# A nanobody against an HTH Mu-type domain-containing protein

A leucine on one β-strand of the target meets all three binding loops (CDRs) of the starting nanobody. The target is an HTH Mu-type domain-containing protein from Verrucomicrobiota, and the sequence may cover just one domain.

Target: MELATLVSSLPAVIQAAIADDAGRLLACAGEGAPPNAAVLVLAHATLSAAAELGRRSDSGECLEIVQQHEKGVIYLHALPRHRLLLVHCHSPAPIPALRDACARLMPSASPPLKTAPIPALDLGDALHAEPRW

Starting nanobody: EVQLVESGGGLVQPGGSLRLSCTTSTSILNFPNMGWYRQAPGKQRELVASIDLQGNTKYADSMKGRFTISRDNARNTVFLEMNNLTTEDTAVYYCNAIRFDLVGPDEDYWGQGTQVTVSS

Structure prediction before any mutation:
């Protein structure tokens, strides 16, 4: 769950950061100075623009953006509560691993047991695990 | 588990200076906000200064110009430099850190406190 683990486990990753929609840095790991507010505001605007494109194209929500730049890759992934993950990588970026890391950062969807009657193996202390948001 | 350890308190004469340190047991980069609070006997705990991950600072009005908060990410440490101390600055000073939580409420962490005494 920690960004330090993401950076240490993926050699291509230089820096990872989590921010809110106001450009406030919430966590950071890796090399170099943390991203400044201007970078974080731009990252959020990039995700917002991509989300609008997806809505107007009937493509659903924008989950991630991969930007290949001359000197490396910027990976953006949407997080709950209007937050984002920003990752700077060397090229080639480990995109499948980054997606897996993002999945581990996110809360589970409702368990399958919640859509079915009470199963026999459950396993009767089923949690009320429905997300609030 | 997160632990905050303060140091640098002690006895100082009026007009003197002290530097408080607060070291985190985990990476300081997981705390979007860290700061110092103080509590004098019989008074409520009050904010002294805070600093975020991007270096933005806030100070209580009465501390402006006398106190400086800073951070050293490599040492997992936040500092409070206190200058021109008066007897009214006598208090226990507490380190505070706020850790964001992706799904739940943010978590507050507090140090044990360090005594600062300003007297002749």

Numbering runs sequentially along each chain, without an antibody scheme. That leucine is the target's L26, in a nonpolar patch with I18, L25, A27 and C28. The site also takes in the target's L79, P80 and L105 and the charged E2, R81 and R83.

All structures and outcomes here come from computation, not measurement. Each round makes substitutions in the template, the best nanobody so far, and is compared with it.

## CDR3 and its neighboring loops

Round 1 substitutes F to L at position 31 in CDR1 and, in CDR3, F to M at 100, L to M at 102 and V to Y at 103. Predicted binding is stronger, and this becomes the template.

Position 31 has no consistent target contact before or after. The binder's M100 still lies against the target's I18 and L26, trading A27 for R83. Its M102 gives up a backbone hydrogen bond to the target's R81 but extends its packing from L79 and L105 to P80 and M106. Position 103, formerly resting on the target's P107, now hydrogen-bonds to that backbone and covers P80. The pose shifts, and the binder's D106 forms a salt bridge with the target's R81. Flexible methionines may fit these nonpolar surfaces well, but no single substitution can take the credit.

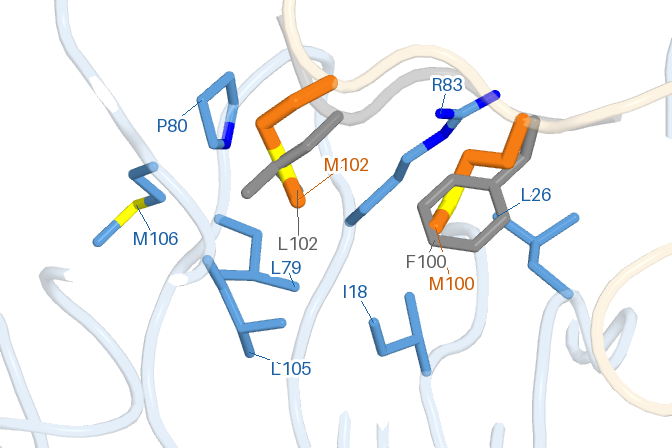
L to M at 102 and F to M at 100 near the target's I18, L26, L79 and L105, with old side chains gray, new ones orange and target residues blue. These views use one predicted model apiece and draw its polar contacts as dashes; the text goes by what most predictions agree on, which may be fewer bonds.

Round 2 substitutes G to D at position 55 in CDR2, for a predicted gain that is carried forward. Neither residue touches the target consistently, so contacts do not explain it. The pose shifts, and replacing a flexible glycine may influence how the loop sits.

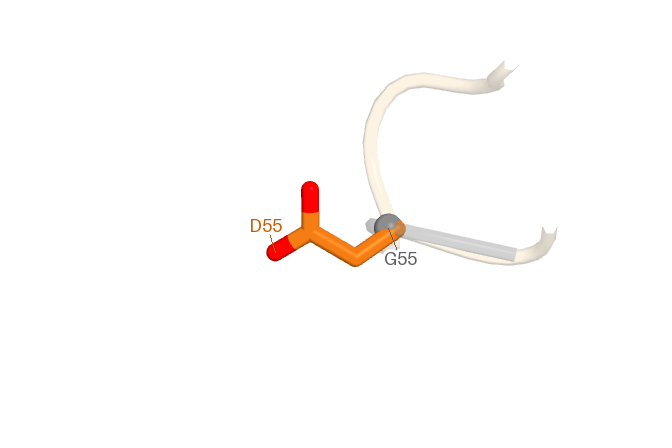
G to D at 55, with no target residue near enough to draw.

Round 3 substitutes N to R at position 30, L to W at 53, M to L at 100 and Y to N at 103. The variant ranks far worse and is dropped. In the template, the binder's N30 only grazes the target, while L53 lies on the target's L25 and L26, M100 on I18, L26 and R83, and Y103 on P80. The variant yields no reliable pose, and the blame cannot be divided among the loops.

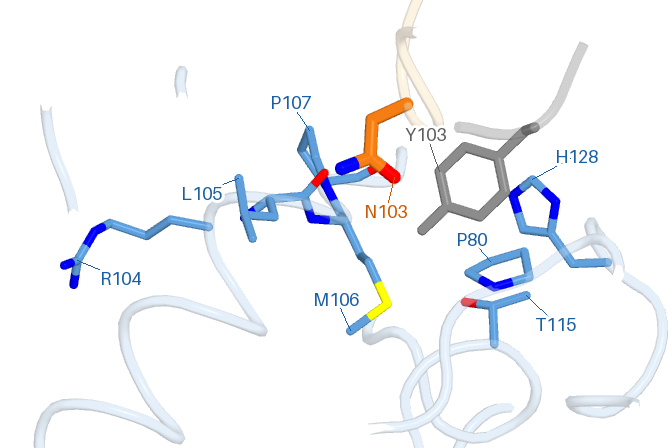
Y to N at 103, near the target's P80, M106 and P107.

## Around the target's L26

Round 4 substitutes P to K at position 32 in CDR1. The change is computed to be favorable and joins the template. Like the proline, the lysine rests on the target's L26, presumably through its hydrocarbon stem. Yet it brings a positive charge near the target's R83, and the binder's D106 loses its salt bridge to R81. These contacts do not account for the gain.

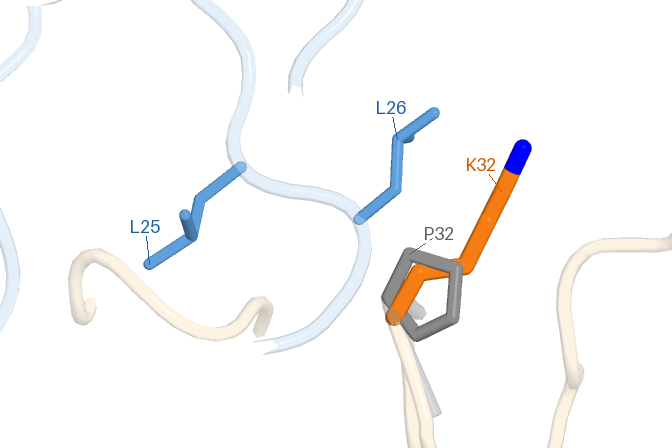
P to K at 32, beside the target's L25 and L26.

Round 5 substitutes K to D at position 58 in CDR2. Predicted binding is essentially unchanged, so the template keeps its lysine. Neither side chain engages the target steadily, which may be why reversing the charge matters little. Elsewhere, the binder's Y103 picks up packing on the target's M106.

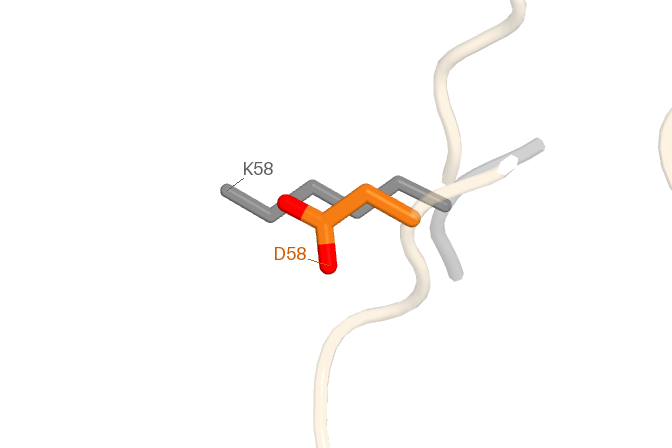
K to D at 58, with no target residue within drawing range.

Round 6 substitutes L to M at position 53 in CDR2, bringing a large predicted loss, and is not kept. The leucine sits across the target's L25, L26 and A27, whereas with methionine no dependable pose emerges. Methionine is also nonpolar and similar in size, so leucine's branched shape probably matters.

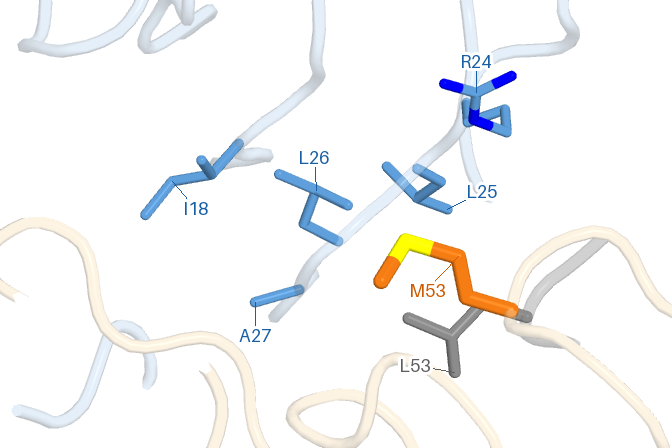
L to M at 53, near the target's L25, L26 and A27.

Round 7 substitutes L to T at position 53. This is predicted to destabilize the complex greatly, and leucine stays. Again the binder cannot be placed with confidence. Threonine is shorter, polar and branched closer to the backbone. Together with methionine, it suggests that this patch needs both leucine's reach and its shape.

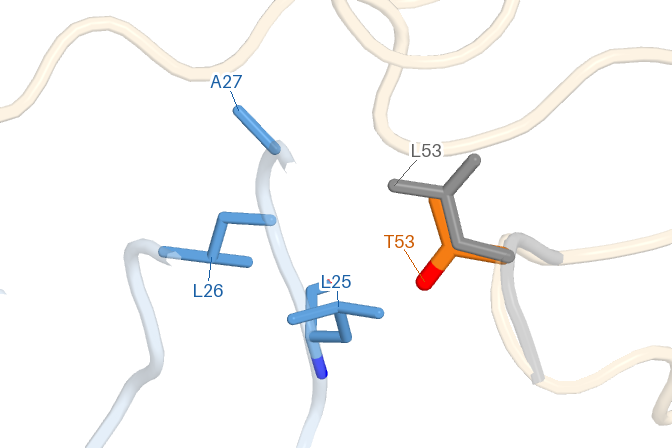
L to T at 53, with the target's L25, L26 and A27.

## The CDR1 and CDR3 contacts

Round 8 substitutes L to S at position 29, K to R at 32, Y to K at 103 and G to S at 104. Predicted binding is much weaker, and the template stands. The binder's L29 normally packs against the target's C28, with a hydrogen bond between their backbones, and its G104 makes a backbone hydrogen bond to the target's R81. These positions change along with those covering the target's L26 and P80, and no trustworthy pose results. Lost nonpolar surface or added positive charge could each contribute.

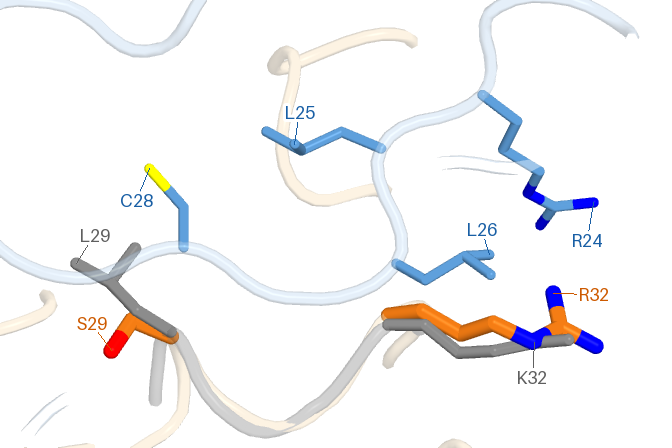
K to R at 32 and L to S at 29, near the target's L26 and C28.

Round 9 substitutes L to F at position 31, N to I at 33, M to F at 100 and M to L at 102. The set is computed to be strongly unfavorable and is discarded.

Position 31 only brushes the target's L26 either way, and 33 has no lasting contact. The binder's F100 keeps the target's I18 and L26 and adds R83, while its L102 regains the backbone bond to R81 but loses M106. In the shifted pose, the binder's Y103 leaves the target's P80 for L105 and M106, its D101 loses a backbone bond to R83, and its Q54 stops packing on R24. The result fits a preference for the methionines without isolating either.

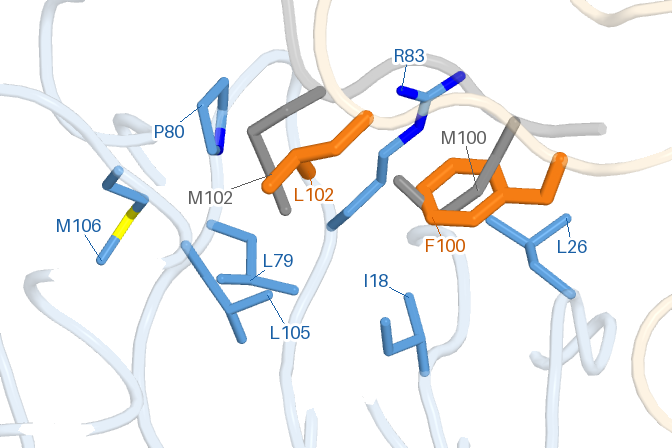
M to L at 102 and M to F at 100, among the target's I18, L26, L79, P80 and L105.

Round 10 substitutes M to Y at position 100 alone. It ranks far worse, so methionine remains. The tyrosine keeps contact with the target's I18 and L26 and adds A27, but the pose moves. A rigid aromatic ring may fit here less easily than a flexible chain, a reading consistent with the phenylalanine designs.

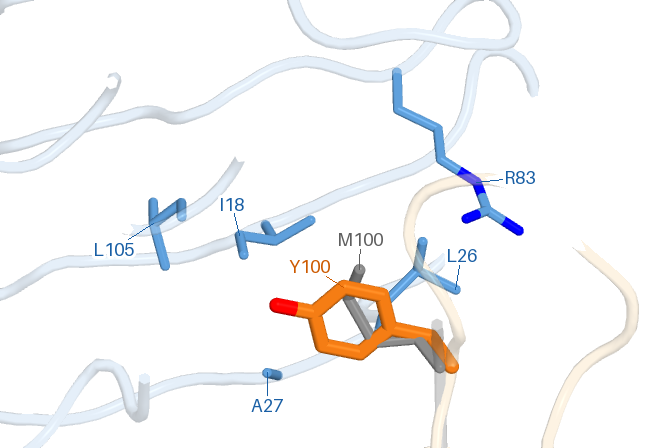
M to Y at 100, near the target's I18, L26 and A27.

Round 11 substitutes N to Y at position 30 in CDR1. The predicted loss is large, and the template is unchanged. By now the asparagine hydrogen-bonds to the target's E2, whereas the tyrosine lies against the target's A4, C28 and A29. That extra packing apparently cannot replace a compact hydrogen-bond donor facing an acidic residue.

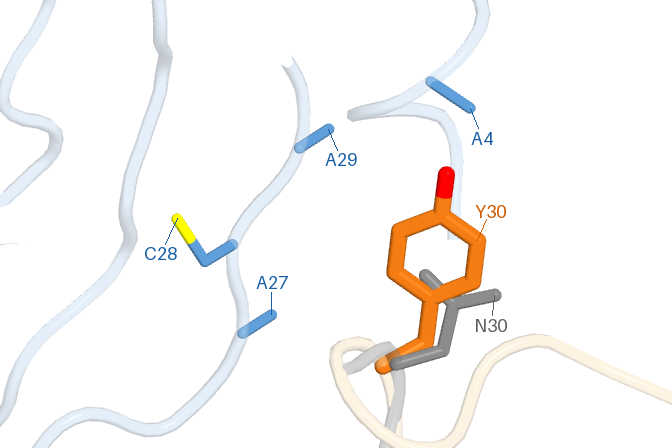
N to Y at 30, beside the target's A4, C28 and A29.

Round 12 substitutes T to Y at position 26, L to G at 29, D to L at 101 and Y to L at 103. Together they are predicted to destabilize the complex severely, and none is kept. The binder's T26 hardly reaches the target's E2, but its L29 covers C28, its D101 backbone bonds to R81 and R83, and its Y103 engages P80 and P107. The variant's placement is too uncertain to show which disruption matters most.

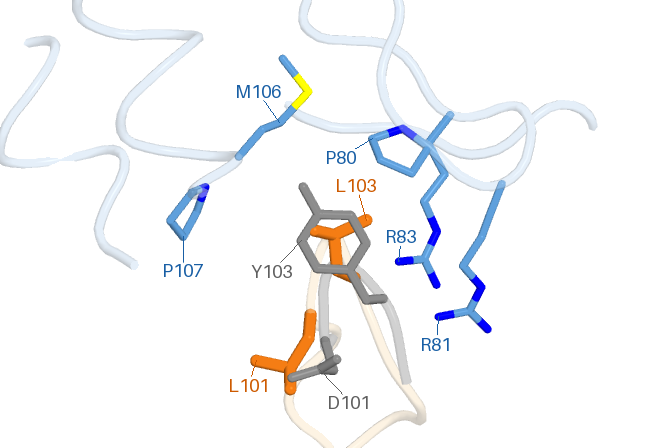
Y to L at 103 and D to L at 101, near the target's P80, R81, R83 and P107.

## Along the target's G23 to C28 stretch

Round 13 substitutes N to D at position 30, L to N at 53, D to E at 101 and G to A at 104. Predicted binding is far weaker, and the variant is set aside. No credible pose is found. Aspartate at 30 might repel the target's E2, asparagine at 53 would offer a polar group to a nonpolar patch, and the CDR3 changes might disturb backbone bonds to the target's arginines. None of these effects is isolated.

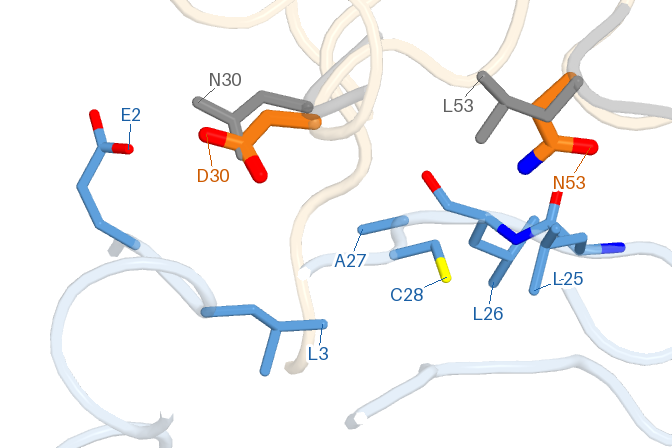
L to N at 53 and N to D at 30, near the target's E2, L25, L26 and A27.

Round 14 substitutes L to V at position 29, which is computed to be highly unfavorable, so leucine is retained. Valine preserves both the backbone hydrogen bond and the packing with the target's C28. The pose shifts, with the binder's T26 gaining a hydrogen bond to the target's E2 and its Q54 losing contact with R24. The contacts explain little, though the shorter side chain may seat the loop differently.

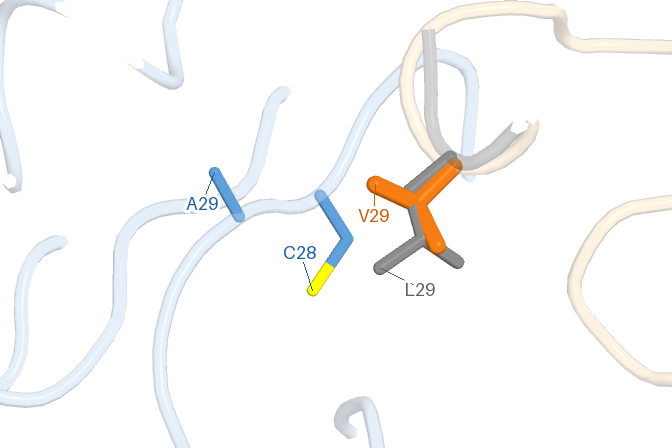
L to V at 29, beside the target's C28 and A29.

Round 15 substitutes Q to S at position 54 in CDR2. It ranks worse and is not adopted. Glutamine hydrogen-bonds to the backbone of the target's G23 and L25 and lies against R24 and L25. Serine only skims L25, and is probably too short to make those bonds. The pose shifts, and the binder's Y103 gains packing on the target's M106 without making up the predicted loss.

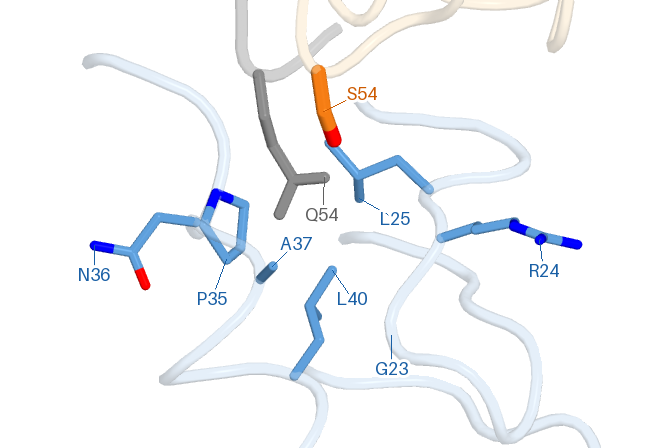
Q to S at 54, near the target's G23, R24 and L25.

## What this target wants

The best design is the template from round 4, carrying L31, K32, D55, M100, M102 and Y103. It ranks far better than the start, although its predicted interface is only moderately confident.

Final nanobody: EVQLVESGGGLVQPGGSLRLSCTTSTSILNLKNMGWYRQAPGKQRELVASIDLQDNTKYADSMKGRFTISRDNARNTVFLEMNNLTTEDTAVYYCNAIRMDMYGPDEDYWGQGTQVTVSS

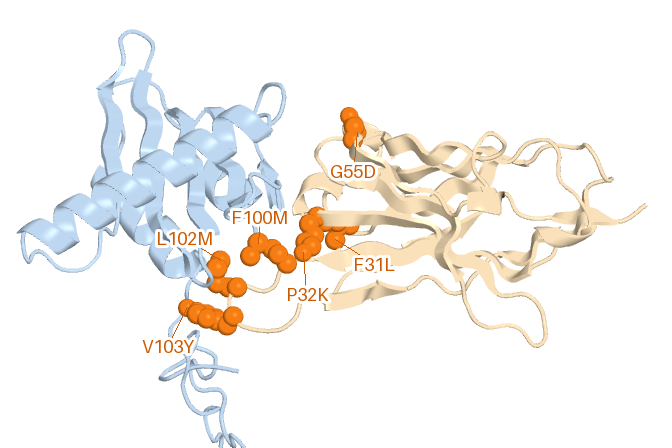
The whole final complex, with the target pale blue, the binder pale orange and side chains that differ from the start as orange spheres.

The predictions favor closely fitted nonpolar side chains on the target's central patch: leucine at binder position 29 against C28, leucine at 53 across L25 to A27, and methionine at 100 on I18 and L26. Around them, they favor asparagine at 30 facing the target's E2 and glutamine at 54 reaching the backbone of G23 and L25. Lysine at 32 and aspartate at 55 also help, for unclear reasons.

With less direct evidence, they support keeping the rest of CDR3, where M102 covers the target's L79, P80, L105 and M106, and Y103 meets P80 and P107. The backbones of the binder's D101 and G104 engage the target's arginines, and its D106 forms a salt bridge with R83.

They argue against shortening positions 29 or 54, placing tyrosine at 30 or 100, and replacing leucine at 53, even with a residue as similar as methionine.